Shaping a nanobody against a cyclophilin-like domain

The target is a cyclophilin TM1367-like domain-containing protein from an unclassified Candidatus Omnitrophota organism, possibly just one domain of it.

Target sequence: MDVSFQFGSLAVKAKFNDSNVAQVIYSALPIHSKVNRWGDEIYFEIPEKLPLESGTLNVKIGDIGYWPEGACLCLFFGKTPASIDECPRPASEVTIVGTFTASLDTLRKVVSGIKVQVLKG

Starting nanobody: EVQLQASGGGLVQAGGSLRLSCAASGSIKKPLLSAWYRQSPGKERELVAKSVNGETYYADSVKGRFTISNDAAKNTVDLQMNSLKPEDTAVYYCNAFFLRSGGGLGGPVDVWGQGTQVTVSS

Structure prediction before any mutation:
């Protein structure tokens, strides 16, 4: 399922996978929210409150996670405060809902408080 | 609404000890992550210690000398600093990542305390 993130004027292409969480979120698009930064992670609240489907702490650069404890979508692009090495790590388990393609340096310029839109296509 | 208050800094001789404390104000749940950072003049802020889901991690420069702990009765995160060296001289900052407690829409917050100065004389 093709998805795009609009961070202000920056567009980021993504694909949602076939997980139940990803399908529910996709059906609820468009979503409007406000960016939070946590190291090299972008996260933002969404209106959907969904259970953990398949939990993991092991995420990769380019992963999109759904974080049920915060009801957030998360984009991982580098170290977070929870990381134990150079890999990204969420604060608690997430369900992987897709992947995104973007330059890491471009994403590091996205700051807390910027508006985000999540769109089909 | 939620603020962190760091305390316990001061001047100490090399080989001495200090205990830093970080208290949260406002409505909070148990933090998902607690951390202490430090910044020396002319250097970038660096991680000293963190606690993530009950697991603790330390910078190599402080392993065996510093201990991070949570005091559930006081709702504080503490940093016990032993065998202090002049290189430990810095402003120390506490940080917590947590979900707000209380009604309505509450999102996760990353909150920083004011710094507390630690100066270790040779």
């Amino acid at each position: 399922m093709d998805v795009s993130f609009q961070f202000g004027s920056l567009a980021v292409k993504a694909k949602f996978n076939d997980s139940n969480v990803a399908q529910v979120i996709y059906s609820a698009l468009p979503i409007h929210s406000k960016v939070n930064r946590w190291g090299d992670e972008i996260y933002f609240e969404i209106p959907e409150k969904l259970p953990l489907e398949s939990g993991t702490l092991n995420v990769k650069i380019g992963d999109i996670g759904y974080w049920p404890e915060g009801a957030c979508l998360c984009l991982f692009f580098g170290k977070t405060p929870a990381s134990i090495d150079e890999c990204p790590r969420p604060a608690s388990e997430v369900t992987i809902v897709g992947t995104f393609t973007a330059s890491l340096d471009t994403l590091r310029k996205v700051v807390s408080g910027i508006k985000v839109q999540v769109l089909k296509g | 609404e939620v603020q962190l208050q760091a305390s316990g800094g001061g001047l100490v001789q090399a080989g001495g000890s200090l205990r830093l404390s970080c208290a949260a104000s406002g409505s909070i749940k148990k933090p998902l992550l607690s951390a202490w950072y430090r910044q020396s003049p002319g250097k970038e802020r660096e991680l000293v210690a963190k606690s993530v889901n009950g697991e603790t991690y330390y910078a190599d420069s402080v392993k065996g000398r510093f201990t991070i702990s949570n005091d559930a009765a006081k709702n504080t995160v503490d940093l016990q600093m032993n065998s202090l060296k002049p290189e430990d001289t810095a402003v120390y900052y506490c940080n917590a990542f947590f979900l707000r407690s209380g009604g309505g829409l509450g999102g996760p917050v990353d909150v920083w305390g004011q710094g507390t100065q630690v100066t270790v004389s040779s």

The site combines aromatic strand residues (Trp38, Tyr43, Trp67), a helical turn at Glu69 and Gly70, and a loop from Pro81 to Ala91. Numbering runs sequentially along each chain, without an antibody scheme, and every swap is in the binder. All structures and binding effects here are computed, not measured.

Trial 1. Asn53 in CDR2 hydrogen-bonds to the backbone of target Ala91, while Pro108 in CDR3 rests against target Tyr43, Trp67 and Cys72. Does Asn53→Asp/Pro108→Gly push predicted affinity up or down? Result: Up, and this becomes the current lead. Asp53 forms a salt bridge with target Arg89. Gly108 gives up the packing but keeps a backbone hydrogen bond to Tyr43, and binder Gly107 switches its hydrogen bond from target Glu45 to Gly70. Charge pairing and a freer backbone could both contribute.

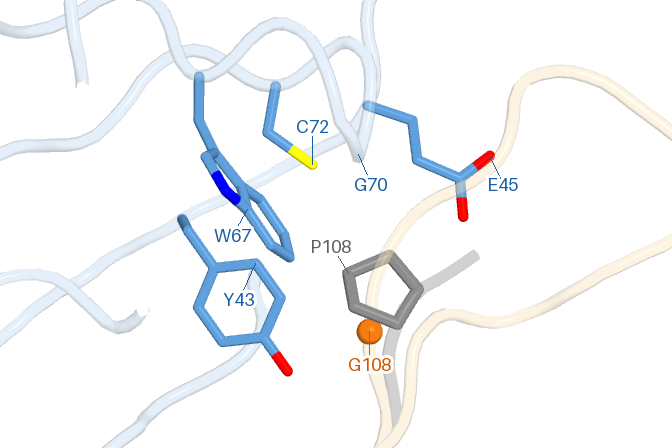
Pro108→Gly near target Tyr43, Trp67 and Gly70, with the old side chain gray, the new one orange and target residues blue. The close-ups each come from a single predicted structure, whose polar contacts are dashed; the discussion ignores those that don't recur across predictions.

Trial 2. In CDR3, Leu105 grazes the target around Glu45, and Asp110 lies against target Trp38. How would Leu105→Asn/Asp110→Gly compare with the current lead? Result: Much lower predicted affinity. No reliable binding arrangement emerges. Losing the Trp38 contact may matter, though either swap could be responsible.

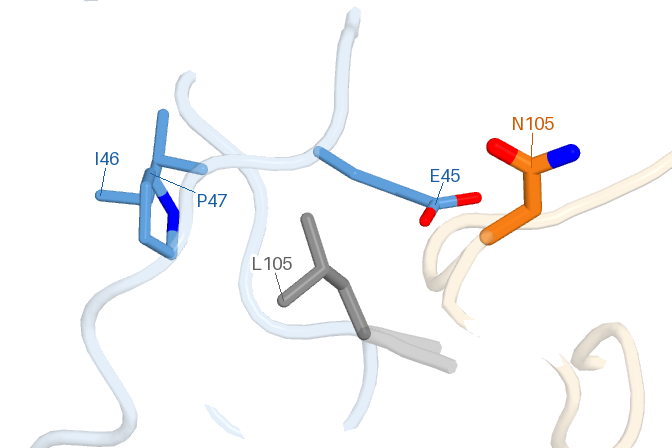
Leu105→Asn, overlaid on the earlier pose, near target Glu45, Ile46 and Pro47.

Trial 3. Asp53 pairs with target Arg89, and Gly108 holds target Tyr43 through its backbone. How does Asp53→Trp/Gly108→Ala fare? Result: About equally in the prediction, so the current lead stays. Trp53 covers target Leu57, Arg89 and Pro90 and hydrogen-bonds to the backbone of Pro90 and Ala91. Ala108 keeps its hydrogen bond and reaches target Trp67. These contacts plausibly offset the lost salt bridge.

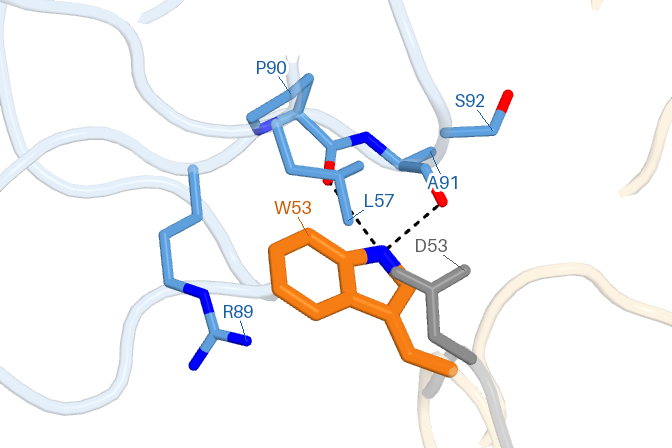
Asp53→Trp near target Leu57, Arg89, Pro90 and Ala91.

Trial 4. Phe97 in CDR3 nestles against target Trp38, Tyr43, Trp67 and Ala91. Leu105 is peripheral, and Gly108 bonds to Tyr43. What happens to binding with Phe97→Asp/Leu105→Ala/Gly108→Leu? Result: It is predicted to fall sharply. The model cannot place the binder with confidence. Burying a charge among aromatic rings is probably costly, and Leu108 may add crowding.

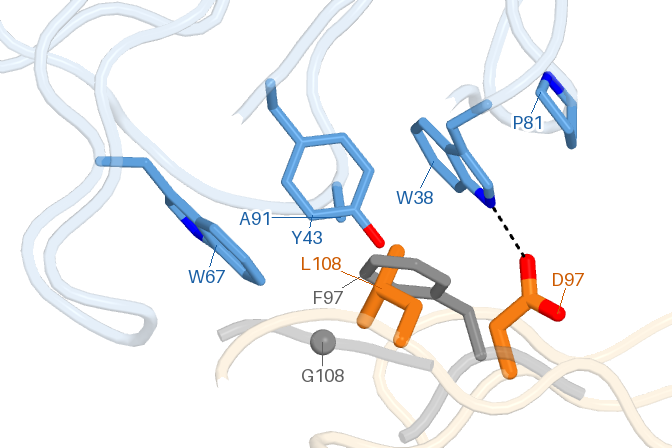
Phe97→Asp and Gly108→Leu near target Trp38, Tyr43 and Trp67.

Trial 5. Phe97 and Gly108 both meet target Tyr43. Should we expect Phe97→Leu/Gly108→Trp to improve the binder? Result: No, expect a steep decline, with the pose left uncertain. Leucine is hydrophobic but lacks phenylalanine's flat ring, and tryptophan may not fit where glycine sat.

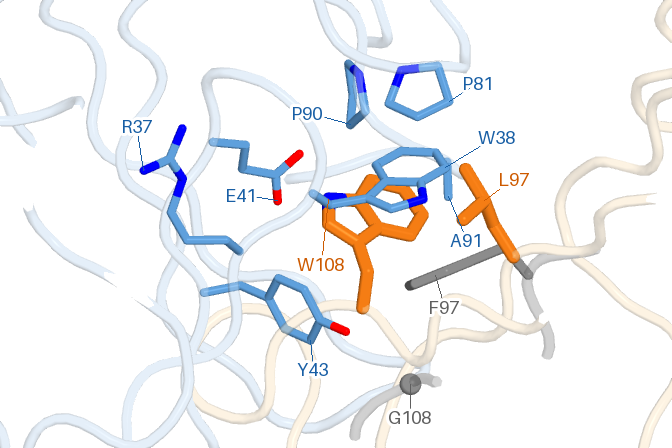
Phe97→Leu and Gly108→Trp, overlaid on the earlier pose, near target Trp38 and Tyr43.

Trial 6. Leu105 skims the target, and Gly107 makes a backbone-to-backbone hydrogen bond with target Gly70. Which way does Leu105→Met/Gly107→Trp move affinity? Result: Far down, by prediction. Met105 reaches target Lys34, while Trp107 contacts target Glu45 and Gly70 and hydrogen-bonds to Glu45. The backbone bond disappears, suggesting that added bulk cannot replace a close approach.

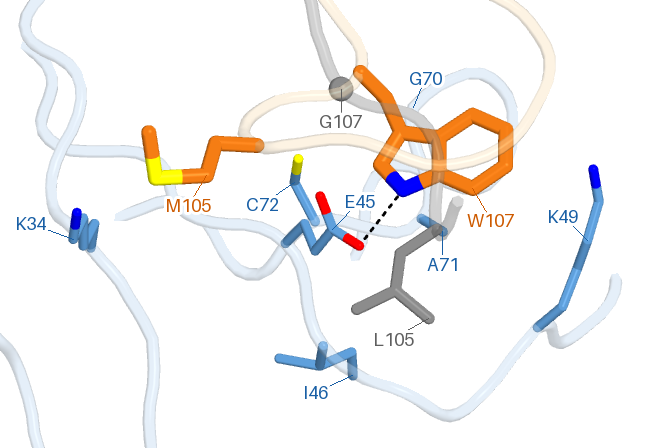
Leu105→Met and Gly107→Trp near target Lys34, Glu45 and Gly70.

Trial 7. Pro31 in CDR1 and Gly103 in CDR3 have no lasting target contact, and Val109 only brushes target Tyr43. How would a Pro31→Ile/Gly103→Pro/Val109→Ala version compare? Result: Higher predicted affinity, making it the current lead. The swapped positions gain no contacts, but binder Lys30 now forms a salt bridge with target Glu69. Replacing the neighboring proline may let CDR1 adjust, although no swap is isolated.

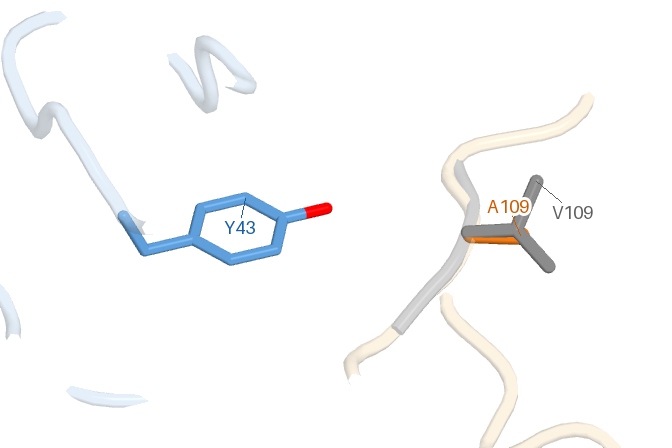
Val109→Ala beside target Tyr43.

Trial 8. Lys50 in CDR2 hydrogen-bonds to the backbone of target Pro81 and Ser83. Leu99 in CDR3 leans on target Trp67 and Glu69. How does Lys50→Leu/Leu99→Phe fare? Result: Much worse in the model. Leu50 hardly reaches Pro81, and Phe99 trades Trp67 for target Gly70. Leucine has no side-chain donor for backbone carbonyls, a likely part of the cost.

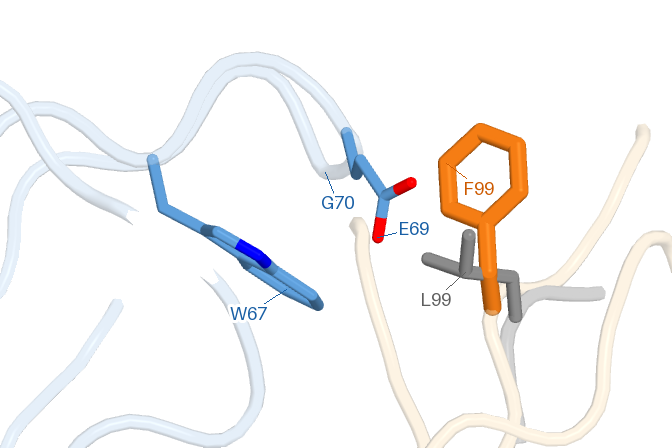
Leu99→Phe near target Trp67, Glu69 and Gly70.

Trial 9. Val52 in CDR2 lightly touches target Ala82, Arg89 and Ala91, while Phe97 occupies the aromatic patch. What does Val52→Arg/Phe97→Trp do to binding? Result: A large drop is predicted, with no dependable pose. Tryptophan may be too big for the patch, or Arg52 may be repelled by Arg89.

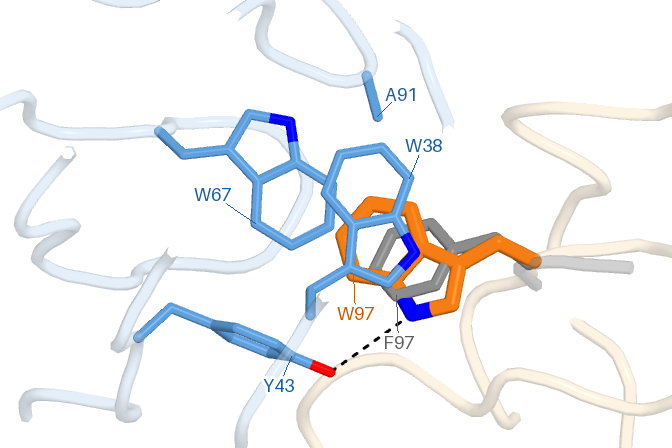
Phe97→Trp among target Trp38, Tyr43, Trp67 and Ala91.

Trial 10. Leu33 in CDR1 sits against target Trp38, Pro81 and Ala82, and Leu105 now has no stable contact. Should Leu33→Glu/Leu105→Tyr help? Result: No, expect a large decline. Glu33 keeps Trp38 and Pro81 but loses Ala82, which binder Val52 picks up. Tyr105 just grazes target Glu45. A carboxylate probably pays heavily to shed water against this nonpolar surface.

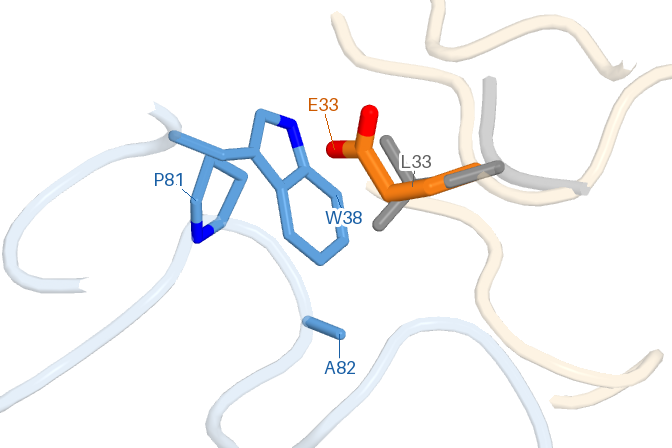
Leu33→Glu near target Trp38, Pro81 and Ala82.

Trial 11. Leu32 in CDR1 and Leu99 both press on target Trp67, while Asp53 pairs with target Arg89. Does Leu32→Asn/Asp53→Thr/Leu99→Gly raise or lower affinity? Result: Predicted affinity drops a long way. Asn32 hydrogen-bonds to target Glu69 and Thr53 to Arg89, but neither Asn32 nor Gly99 covers Trp67. The new bonds apparently cannot repay the lost packing and charge pair.

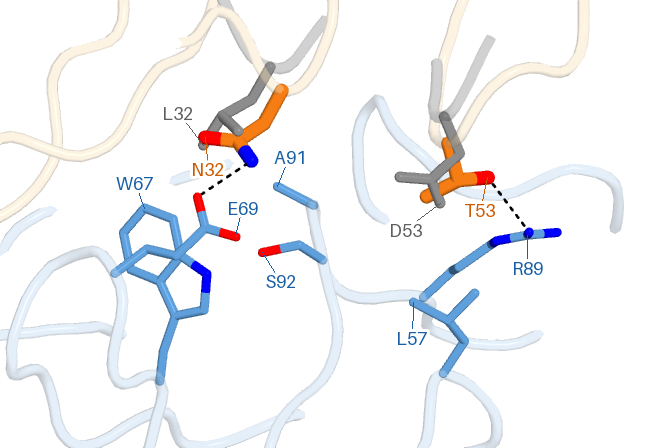
Leu32→Asn and Asp53→Thr near target Trp67, Glu69 and Arg89.

Trial 12. Phe97 spans the aromatic patch, and Gly106 in CDR3 skirts target Glu45 and Gly70. How would Phe97→Ala/Gly106→Asn compare? Result: Far lower computed affinity. Ala97 retains only target Trp38. The backbones of binder Asn106 and Gly107 bond to Glu45, and binder Glu55 takes over target Arg89 from Asp53. A hollow where the ring sat is the likeliest problem.

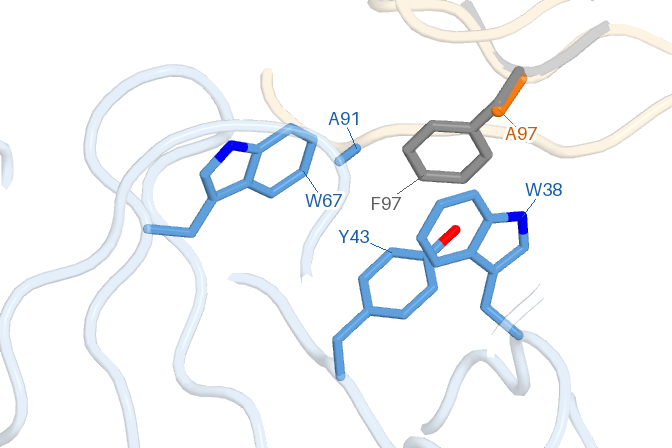
Phe97→Ala among target Trp38, Tyr43, Trp67 and Ala91.

Trial 13. Asp53 holds target Arg89, Tyr57 in CDR2 rests on target Ile84, and Ala109 brushes target Tyr43. How does Asp53→Ala/Tyr57→Asp/Ala109→Pro fare? Result: Far worse, as modelled. Asp57 leaves Ile84, binder Glu55 inherits the salt bridge, and Pro109 meets target Trp38 and Pro81. Binder Leu32, Leu99 and Gly107 each lose a contact, suggesting that the whole nanobody sits differently.

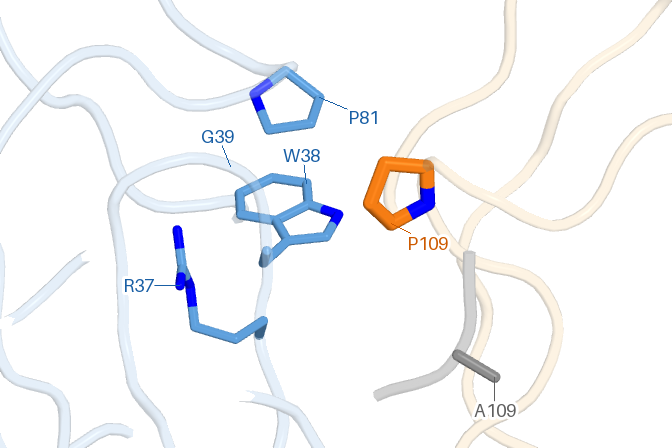
Ala109→Pro near target Trp38 and Pro81, with the old binder overlaid on the new pose.

Trial 14. Phe97 lies among the target's rings, and Gly107 bonds to target Gly70. What happens with Phe97→Gln/Gly107→Met? Result: Predicted binding falls steeply, and no convincing pose is found. Polar glutamine probably suits the patch poorly, while methionine may obstruct the backbone's approach.

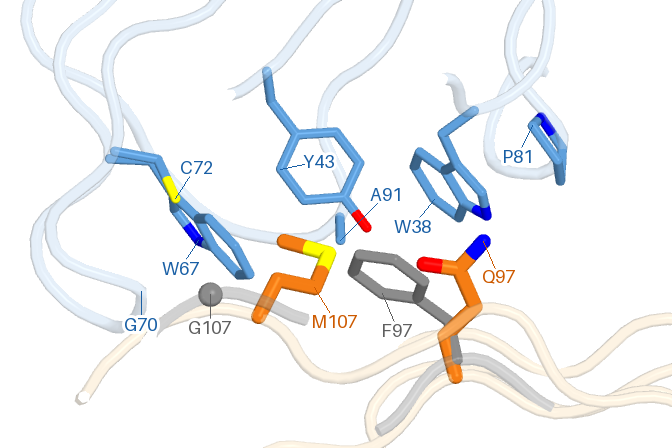
Phe97→Gln and Gly107→Met, overlaid on the earlier pose, near target Tyr43, Trp67 and Gly70.

Trial 15. Ser101 and Pro103 in CDR3 make no persistent target contact. Should we expect Ser101→Gly/Pro103→Arg to improve binding? Result: No, expect little change, so the current lead stays. Neither new residue engages the target, which suggests this stretch faces solvent.

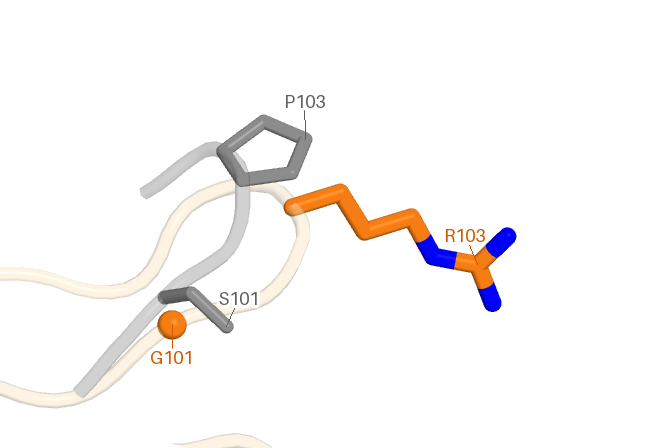
Ser101→Gly and Pro103→Arg, with no target residue near enough to draw.

Trial 16. Lys50 bonds to the target's Pro81 and Ser83, Leu99 contacts its Trp67 and Glu69, and Asp110 its Trp38. Does Lys50→Ser/Leu99→Phe/Asp110→Ser send affinity up or down? Result: Sharply down in the prediction, without a trustworthy pose. Serine is probably too short to replace lysine's bonds, but three contact points change together.

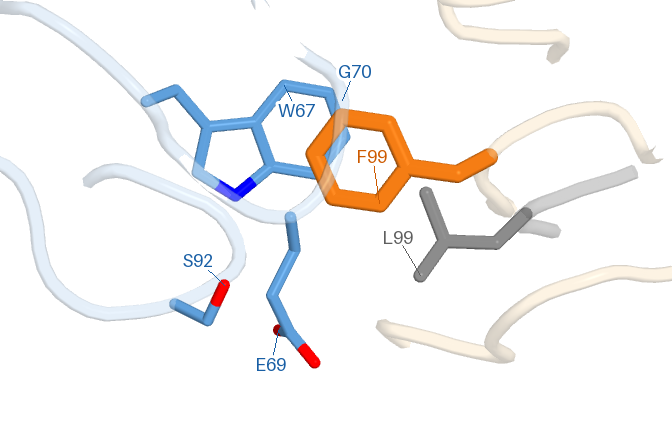
Leu99→Phe, overlaid on the earlier pose, near target Trp67, Glu69 and Gly70.

The best design is the one from trial 7, carrying Pro31→Ile/Asn53→Asp/Gly103→Pro/Pro108→Gly/Val109→Ala. It is predicted to bind far better than the start, with a confidently modelled interface.

Final sequence: EVQLQASGGGLVQAGGSLRLSCAASGSIKKILLSAWYRQSPGKERELVAKSVDGETYYADSVKGRFTISNDAAKNTVDLQMNSLKPEDTAVYYCNAFFLRSGPGLGGGADVWGQGTQVTVSS

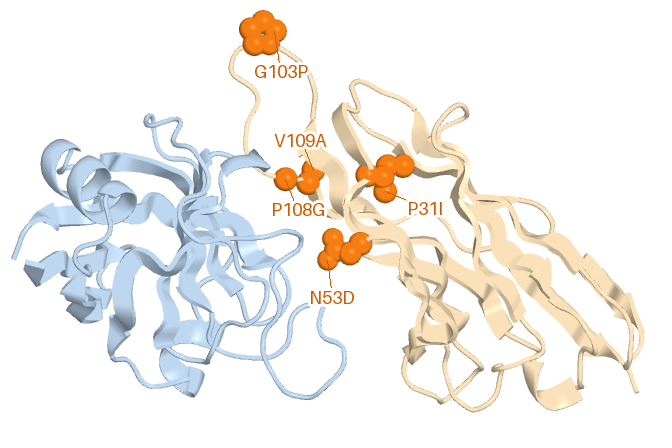
The final complex, with the target pale blue, the binder pale orange and side chains that differ from the start as orange spheres.

So what does this target want? Every trial combines swaps, so preferences at single positions are inferences. The predictions favor a hydrophobic center: binder Phe97 against target Trp38, Tyr43, Trp67 and Ala91, flanked by leucines at 32, 33 and 99. Around it, they favor binder Lys50 bonding to the target's loop backbone, Tyr57 on target Ile84 and Asp110 against target Trp38. Two salt bridges complete the rim, from binder Lys30 to target Glu69 and from binder Asp53 to target Arg89, though tryptophan at 53 is comparable when paired with Ala108.

In CDR3, the predictions favor glycine at 107 and a small residue at 108, letting the backbone bond to target Gly70 and Tyr43, while 101 and 103 look tolerant. They argue against replacing Phe97, putting polar or charged groups in place of the flanking leucines, removing Lys50's amine, or adding bulk at 107 and 108.